An antibody Fv against an ArsC family reductase

The starting design was an antibody Fv that sat against a mostly helical face of an ArsC family reductase from Gammaproteobacteria.

Target: MTVKIFGIKNCDTMKKAFKFFEQHNIDFEFHDYKKQGLSEALAQEFIAHIPLETLVNKRGTTWRKLDDAIKDRLSTDNAAALMIENTSVIKRPIVLNKGQYLVGFNLGDYEKEFC

Starting design: VH: EVQLVESGGGLVQPGGSLRLSCAASGFTINVYPMNWVRQAPGKGLEWVGEIKSVVYFGTTHYAESVKGRFTISRDDSKNSLYLQMNSLKTEDTAVYYCARIRPGADGGTGGTGGEGPWGQGTTVTVSS VL: DIVMTQTPLSLSVTPGQPASISCKSSQSLVDDEGYNLLNWVLQKPGQSPQRLIYEASNRASGVPDRFSGSGSGTDFTLKISRVEAEDVGVYYCMQLKKLITFGQGTKLEIK

Computed backbone of the complex, before any changes:
């Protein structure tokens, strides 16, 4: 079962994750939001398995530029639409391995999961 | 499968009204910005207007050529998009397409199948 | 509104030869993250428009690798390395940075 990594190439935490997988000879498939977008099915999959406060990067520039009315309404009911239209708001990377999601890059978590 | 099907085109006199429908299947229409684009006979593509996703409260924007005469709306329970056209002019004669052009990635039009479909078009003829 | 200007408006190409279409915008199409919000679409005779290139240089799914897009800012180019009969149609650039606008279209024919 191949590891899947989701995100955007232009990001330091993505580069750290790629480097980790390459150094440990871990095969992976990269889902680049800028090339492949984010489907409704995938957005709902993330919402179902990842707490919203972890999934949405509220400290990033994309979130901070949103109108306050949009920010105040964020819920599991509308997060899919937000992420589909603004994939940079999604915390990066997201890694799926054997049905388990890792969100963000944490070396200890990666070593526990893959080593 | 992701699909858009327009309907409601026809012949109408100048000053008349017509309502176009666009039925979406395979995706939830209010999750995406939706667009109307038209093409007059022998001419290029012209953007008509948009309705934004539910996150952006369904806000609409229009090309200057149709502002005040055309209204875009959405019925989420029917997964359908509408274009109400009032005070029609002969220059509104065109094939009208509904399209999911902005799939919501950052500036992203995403390259994957199933995103960004165009309908087959419906023809509106405004003639005395 | 962002004005999109395509050149040429018409091309007649011998099969197997290259083709090049220019698209210029009245404003920069670069977003805050450095991406160019410029797509190319193809409308084949009697068909709806279909996506060809997105974000200036990425081929849409199913698009042959003889198609390539390049450029940044205000100047963009679509190239076909070897034109085939199935490539006939009208090519439009479109910008997505503001309210959508299209170029005038470039009609590609086989001579």
């Amino acid at each position: 079962m191949t590891v899947k990594i989701f995100g955007i190439k232009n990001c330091d935490t993505m580069k750290k994750a790629f480097k980790f997988f390459e150094q440990h000879n871990i095969d992976f498939e990269f889902h680049d939001y800028k090339k492949q977008g984010l489907s409704e099915a995938l957005a709902q999959e993330f919402i179902a398995h990842i707490p919203l406060e972890t999934l949405v990067n509220k400290r990033g520039t994309t979130w901070r530029k949103l109108d306050d009315a949009i920010k105040d309404r964020l819920s599991t009911d509308n997060a899919a639409a937000l992420m589909i239209e603004n994939t940079s708001v999604i915390k990066r990377p997201i890694v799926l391995n054997k049905g388990q999601y890792l969100v963000g890059f944490n070396l200890g978590d990666y070593e526990k999961e893959f080593c | 499968e992701v699909q858009l099907v327009e309907s409601g085109g026809g012949l109408v006199q100048p000053g008349g009204s017509l309502r176009l429908s666009c039925a979406a299947s395979g995706f939830t229409i209010n999750v995406y910005p939706m667009n109307w684009v038209r093409q007059a006979p022998g001419k290029g593509l012209e953007w008509v207007g948009e309705i934004k996703s539910v996150v952006y409260f369904g806000t609409t924007h229009y090309a200057e050529s149709v502002k005040g005469r055309f209204t875009i709306s959405r019925d989420d329970s029917k997964n359908s998009l509408y274009l109400q056209m009032n005070s029609l002019k002969t220059e509104d004669t065109a094939v009208y397409y509904c399209a999911r052009i902005r799939p919501g990635a950052d500036g992203g039009t995403g390259g994957t199948g199933g995103e960004g479909p165009w309908g087959q078009g419906t023809t509106v003829t405004v003639s005395s | 509104d962002i004005v999109m200007t395509q050149t040429p408006l018409s091309l007649s190409v011998t099969p197997g030869q290259p083709a090049s279409i220019s698209c210029k915008s009245s404003q920069s199409l670069v977003d805050d993250e450095g991406y160019n919000l410029l797509n190319w679409v193809l409308q084949k005779p009697g068909q709806s428009p279909q996506r060809l290139i997105y974000e200036a240089s990425n081929r849409a799914s199913g698009v042959p690798d003889r198609f390539s897009g390049s450029g940044s800012g205000t100047d963009f180019t679509l190239k076909i390395s070897r034109v085939e009969a199935e490539d006939v149609g009208v090519y439009y650039c479109m910008q997505l940075k503001k309210l959508i606008t299209f170029g005038q279209g470039t009609k590609l024919e086989i001579k």

All structures and binding outcomes here were estimated by computation, and none was measured. Numbering runs sequentially along each chain, and binder residues are marked VH or VL.

In CDR-H1, VH T28 hydrogen-bonded to target E40, VH Y32 lay against target E40 and I84, and VH P33 rested on target E85. In CDR-H2, VH V55, Y56 and F57 gathered around target I70, while CDR-H3 reached target K34, K35, N86 and S88. The light chain supplied negative charge, with salt bridges from VL D32 to target K65 and from VL E33 to target K34. Each trial was compared with its parent, the best design up to that point.

Trial 1. VH Y32R in CDR-H1 was combined with VH G104E in CDR-H3, and computed binding went down sharply. The tyrosine had covered target E40 and I84, while the glycine had only grazed target E85. The variant could not be placed reliably on the target. Losing the ring or bringing an acid near target E85 could each have hurt, but the trial did not separate them.

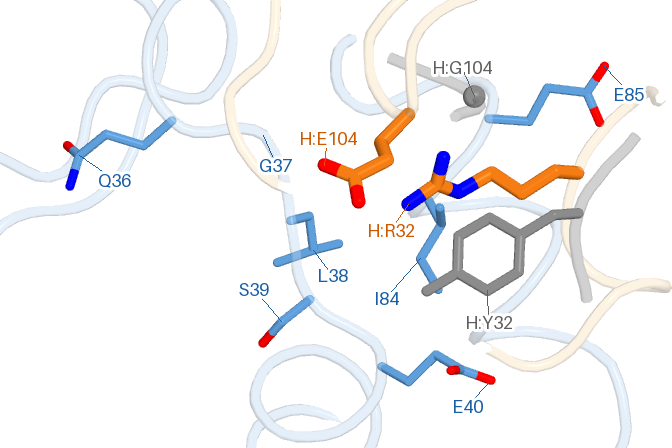
VH Y32R and VH G104E near target E40, I84 and E85, with old side chains in gray, new ones in orange and target residues in blue. In every panel, a dashed line is a polar contact in that particular model; the text goes by what most predictions agree on, which may be fewer bonds.

Trial 2. With VH G104S alone, computed binding went up. The glycine had brushed target E85, and the serine made no lasting contact. The pose shifted, however: VH R102 gained a hydrogen bond to the backbone of target I84, and VH V55 left target I70. Serine is less flexible than glycine, so it may have helped indirectly by shaping CDR-H3. This variant became the parent.

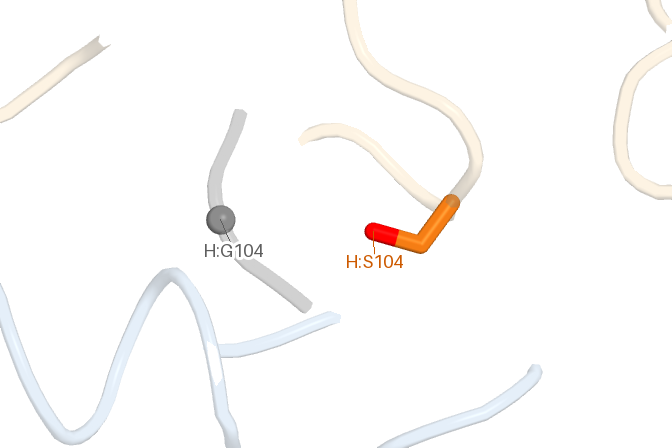
VH G104S, with the old binder laid onto the new pose and no target residue close enough to draw.

Trial 3. VH A105Y, at the next position in CDR-H3, sent computed binding down. The alanine had fitted against target Q36, whereas the tyrosine found no consistent partner, and VH V31 lost its contact with target E40. A spot that suited a methyl group apparently offered little to a large ring.

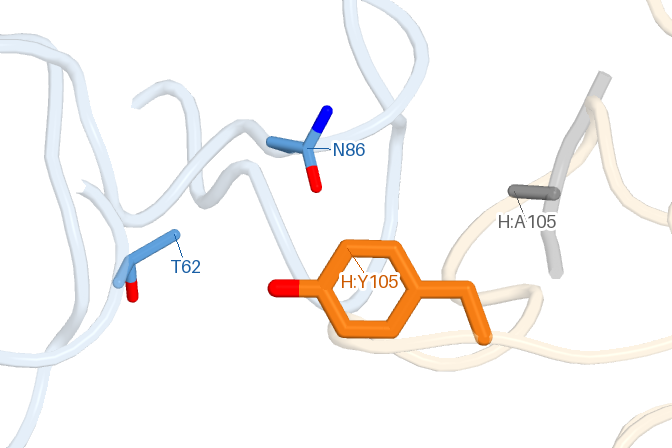
VH A105Y near target T62 and N86, with the old binder laid onto the new pose.

Trial 4. VH R102G removed a long side chain from CDR-H3, and computed binding went down. The hydrogen bond to the backbone of target I84 disappeared with nothing in its place, and VH V31 came off target E40. That bond probably helped anchor the loop, although the added flexibility of glycine may also have mattered.

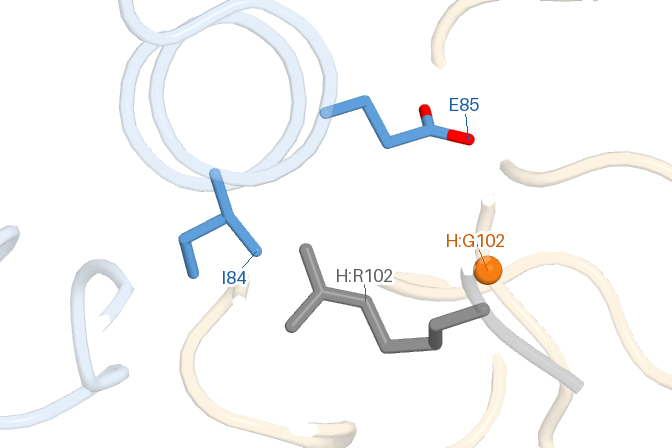
VH R102G beside target I84 and E85.

Trial 5. After VH F57W in CDR-H2, computed binding went far down. Tryptophan met target A69, I70 and R73, just as phenylalanine had. Elsewhere, VH V55 regained target I70, but VH Y56 lost its hydrogen bond to target N86, and VH V31 and P33 parted from target E40 and E85, respectively. The larger ring seemed to keep its place at the expense of the surrounding fit.

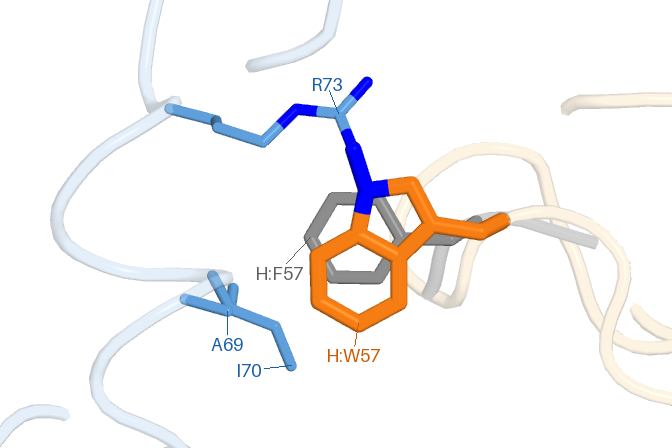
VH F57W with target A69, I70 and R73.

Trial 6. VL E33D shortened an acidic side chain in CDR-L1, and computed binding went down steeply. Aspartate kept the salt bridge to target K34 and the hydrogen bond to target S88, but lost the bond to target T62. VH R102 also let go of the backbone of target I84. Since the charge was unchanged, the extra reach of glutamate was probably what counted.

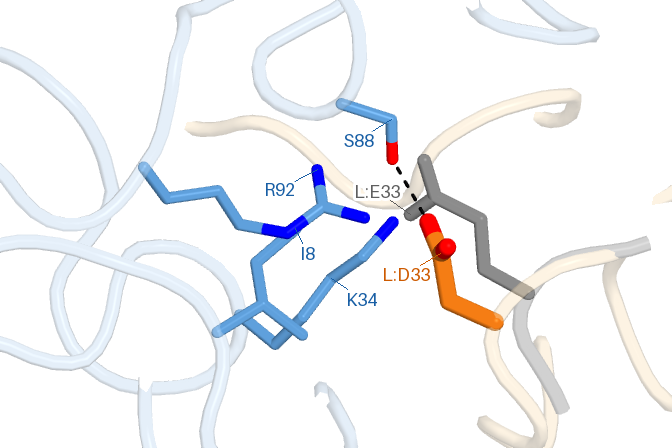
VL E33D near target K34 and S88, with the old binder laid onto the new pose.

Trial 7. The single mutation VH Y32H took computed binding a long way down. Tyrosine had lain across target E40 and I84, and with histidine no dependable binding arrangement emerged. This showed that the CDR-H1 position was sensitive in its own right. A smaller, more polar ring may have been a poor cover for the hydrophobic side chain of target I84.

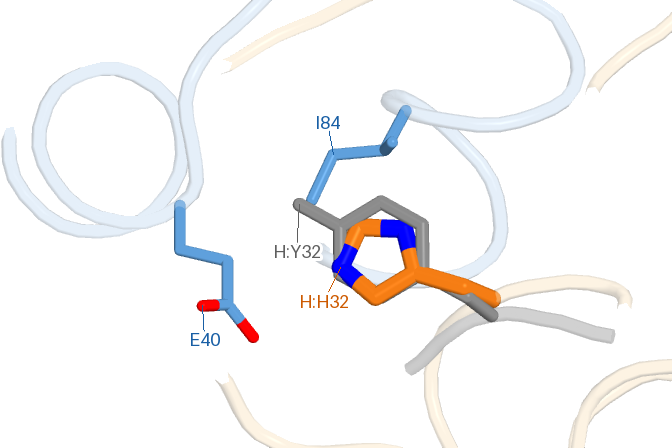
VH Y32H beside target E40 and I84.

Trial 8. VH T28V and VH Y32M were made together in CDR-H1, and computed binding went down heavily. The threonine had hydrogen-bonded to target E40 through both backbone and side chain, with the tyrosine against target E40 and I84. Valine lacks the hydroxyl and methionine the flat ring, so either could have been responsible. The variant's placement was too uncertain to show new contacts.

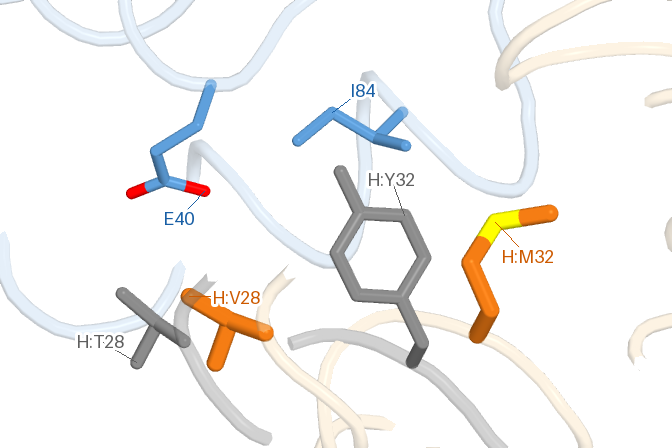
VH T28V and VH Y32M with target E40 and I84.

Trial 9. When VL Y54W enlarged a framework residue, computed binding went down. Tyrosine had only skimmed target K34 and K35, and tryptophan settled more fully against that second lysine. Meanwhile VL E33 lost its hydrogen bond to target T62, and VH V31 lost touch with target E40. Those losses appeared to outweigh the local gain.

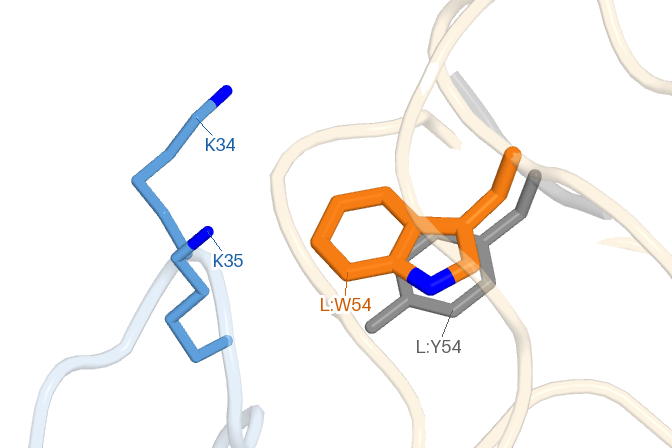
VL Y54W next to target K34 and K35.

Trial 10. Pairing VH Y32K with VL E33L drove computed binding far down. Lysine replaced the ring that had covered target E40 and I84. Leucine could supply neither the glutamate's salt bridge to target K34 nor its hydrogen bonds to target T62 and S88. No trustworthy pose was obtained, and since both positions had been sensitive alone, neither mutation could be singled out.

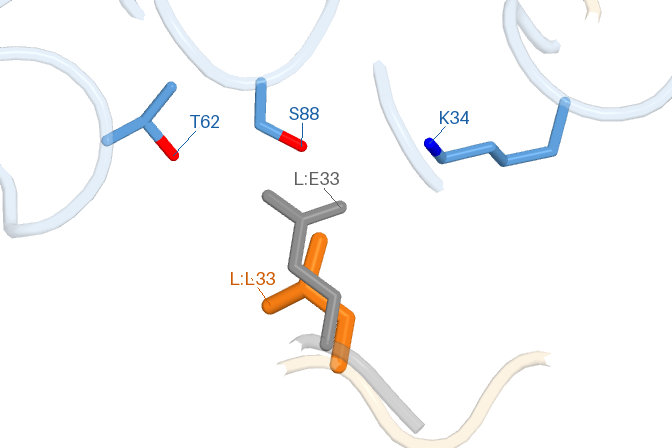
VL E33L near target K34, T62 and S88, with the variant laid onto the earlier design's pose.

Trial 11. VH G107V added a branched side chain to CDR-H3, and computed binding went down sharply. The glycine had formed backbone-to-backbone hydrogen bonds with target Q36 and S39. Valine made only glancing contact along target K34 to G37. Such close backbone pairing probably depended on the small size of glycine or the conformations open to it.

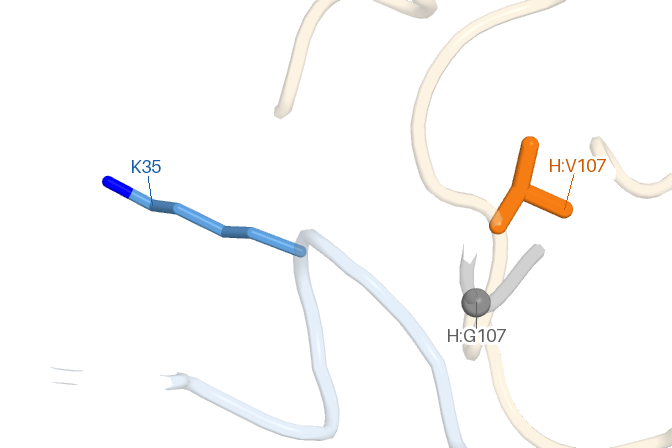
VH G107V near target K35, with the old binder laid onto the new pose.

Trial 12. With VH P33V in CDR-H1, computed binding went down by a wide margin. Proline had sat against target E85, which valine scarcely reached. The contact of VH V31 with target E40 and the bond from VL E33 to target T62 were also lost. Proline and valine are similar in size, which suggested that the ring's shape and its restraint of the backbone mattered.

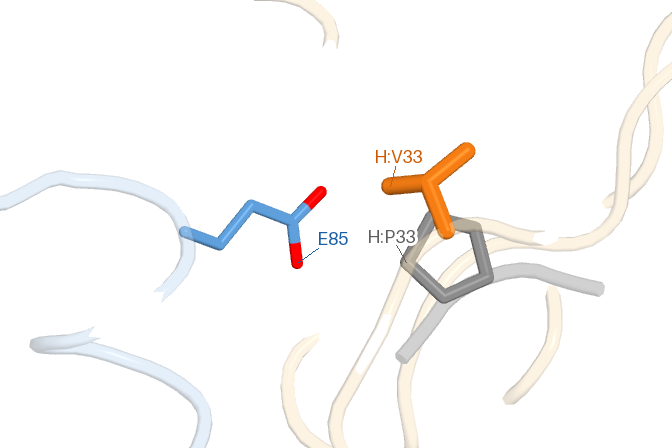
VH P33V beside target E85.

Trial 13. VH Y56W in CDR-H2 came with VH G107Y in CDR-H3, and computed binding went far down. Tryptophan stayed on target I70 but hydrogen-bonded to target E85 instead of N86. The new tyrosine lay against target I84 and E85, without the glycine's backbone bonds to target Q36 and S39. VH V55 regained target I70 and VH D106 formed a salt bridge with target K34, while VH P33 lost target E85. The new contacts apparently did not compensate, though each mutation's share remained unknown.

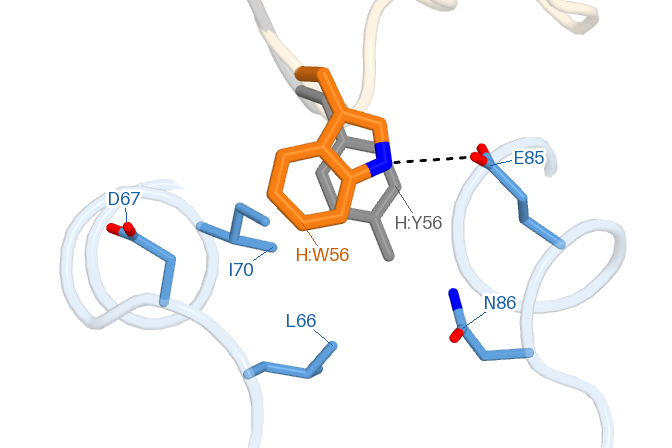
VH Y56W among target L66, I70, E85 and N86.

Trial 14. VH A105T brought computed binding down. Threonine exchanged the alanine's contact with target Q36 for a hydrogen bond to the backbone of target E85, and VH D106 gained packing and hydrogen bonds with target T87. These gains did not explain the result. Both threonine and tyrosine had given up target Q36, so alanine may simply have seated this loop better.

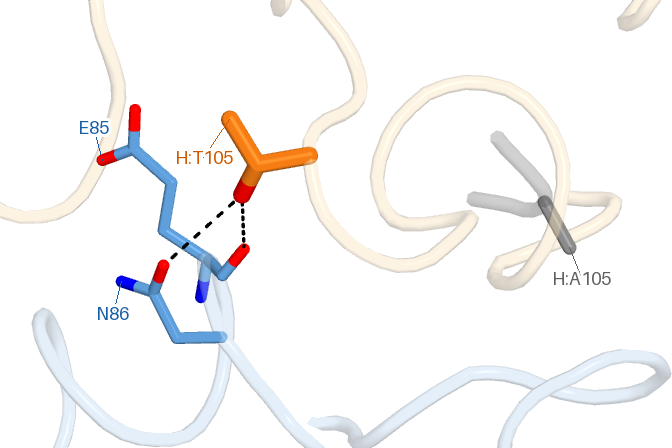
VH A105T near target E85 and N86, with the old binder laid onto the new pose.

Trial 15. VH F57Y added only a hydroxyl, and computed binding went down steeply. Tyrosine hydrogen-bonded to target R73 and the backbone of target A69, but no longer lay against target I70. VL E55 gained a salt bridge to target K34. Exposed polar bonds compete with water and may not have repaid the lost hydrophobic contact. Taken with the tryptophan result, this suggested a site closely fitted to phenylalanine.

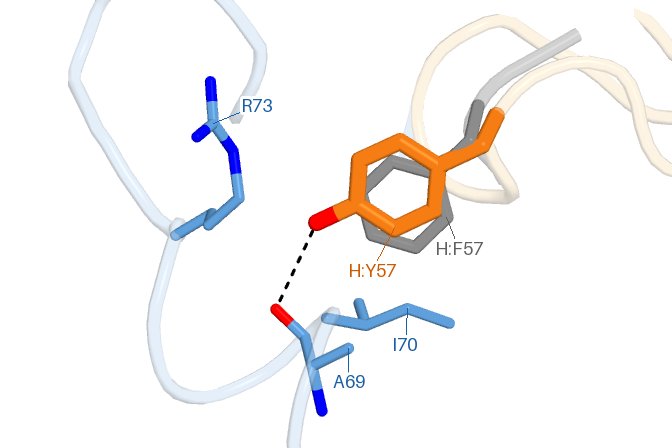
VH F57Y with target A69, I70 and R73.

Trial 16. VH V54I in CDR-H2 and VL Y35D in CDR-L1 were introduced together, and computed binding went up. The valine had lightly touched target N78 and A81, and isoleucine only brushed the latter. Aspartate replaced the tyrosine's packing against target K34 with a salt bridge, joining VL E33 at that lysine. The charge pairing was a plausible cause, but neither mutation was tested alone. Both were carried into the new parent, alongside VH G104S.

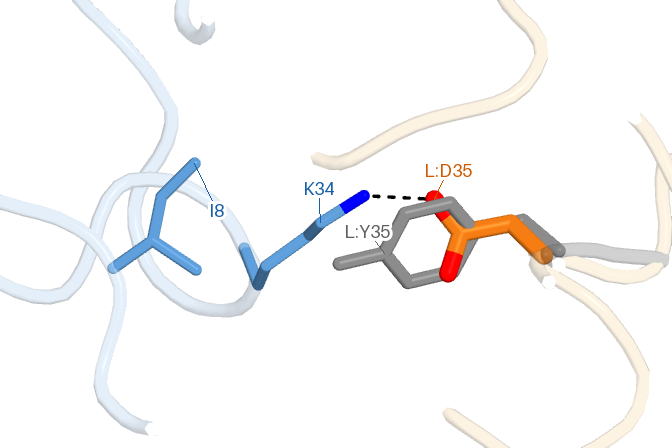
VL Y35D beside target I8 and K34.

Trial 17. VH E115R reversed a charge near the end of CDR-H3 and sent computed binding up. Neither glutamate nor arginine held a persistent contact with the target, so direct contacts did not explain the gain. Elsewhere in the loop, VH P103 came to rest on target I84 and VH A105 left target Q36, hinting at a change in loop shape. The mutation was kept.

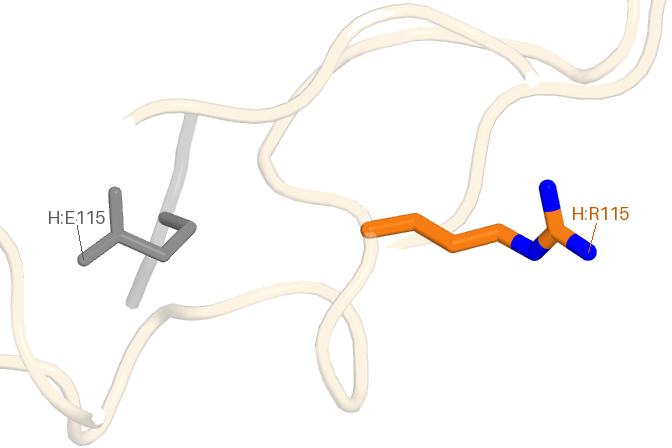
VH E115R, with the old binder laid onto the new pose and no target residue near enough to draw.

The best design came from trial 17 and carried VH V54I, G104S and E115R with VL Y35D. Its computed binding was far above that of the start, and its interface was predicted with confidence.

Final design: VH: EVQLVESGGGLVQPGGSLRLSCAASGFTINVYPMNWVRQAPGKGLEWVGEIKSIVYFGTTHYAESVKGRFTISRDDSKNSLYLQMNSLKTEDTAVYYCARIRPSADGGTGGTGGRGPWGQGTTVTVSS VL: DIVMTQTPLSLSVTPGQPASISCKSSQSLVDDEGDNLLNWVLQKPGQSPQRLIYEASNRASGVPDRFSGSGSGTDFTLKISRVEAEDVGVYYCMQLKKLITFGQGTKLEIK

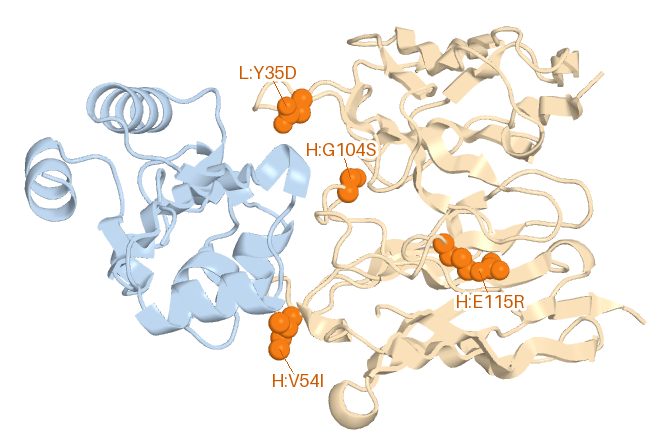
The whole final complex, with the target in pale blue, the binder in pale orange and side chains that differ from the start as orange spheres.

The predictions favored a binder that met this target's hydrophobic patches with closely fitted rings and its lysines with acids. Around target E40, I84 and E85, that meant tyrosine at VH 32 and proline at VH 33, supported by hydrogen bonds from VH T28. Around target I70, it meant phenylalanine at VH 57, with VH Y56 also bonding to target N86. The evidence for VH T28 and Y56 was weaker, since neither was changed alone. At target K34, the preference was for glutamate at VL 33, long enough to reach target T62 as well, and probably aspartate at VL 35. VL D32 paired with target K65 but was never varied.

In CDR-H3, the predictions favored arginine at VH 102 and 115, serine at VH 104, alanine at VH 105 and glycine at VH 107. Of these, only the alanine contacted the target in the final model, so their value may have lain largely in loop shape. The changes to avoid were replacing VH Y32 or P33, shortening VL E33, enlarging VH F57 or VL Y54, and adding bulk at VH 105 or 107. Even conservative substitutions, and some that gained hydrogen bonds, took computed binding down when they disturbed the existing fit.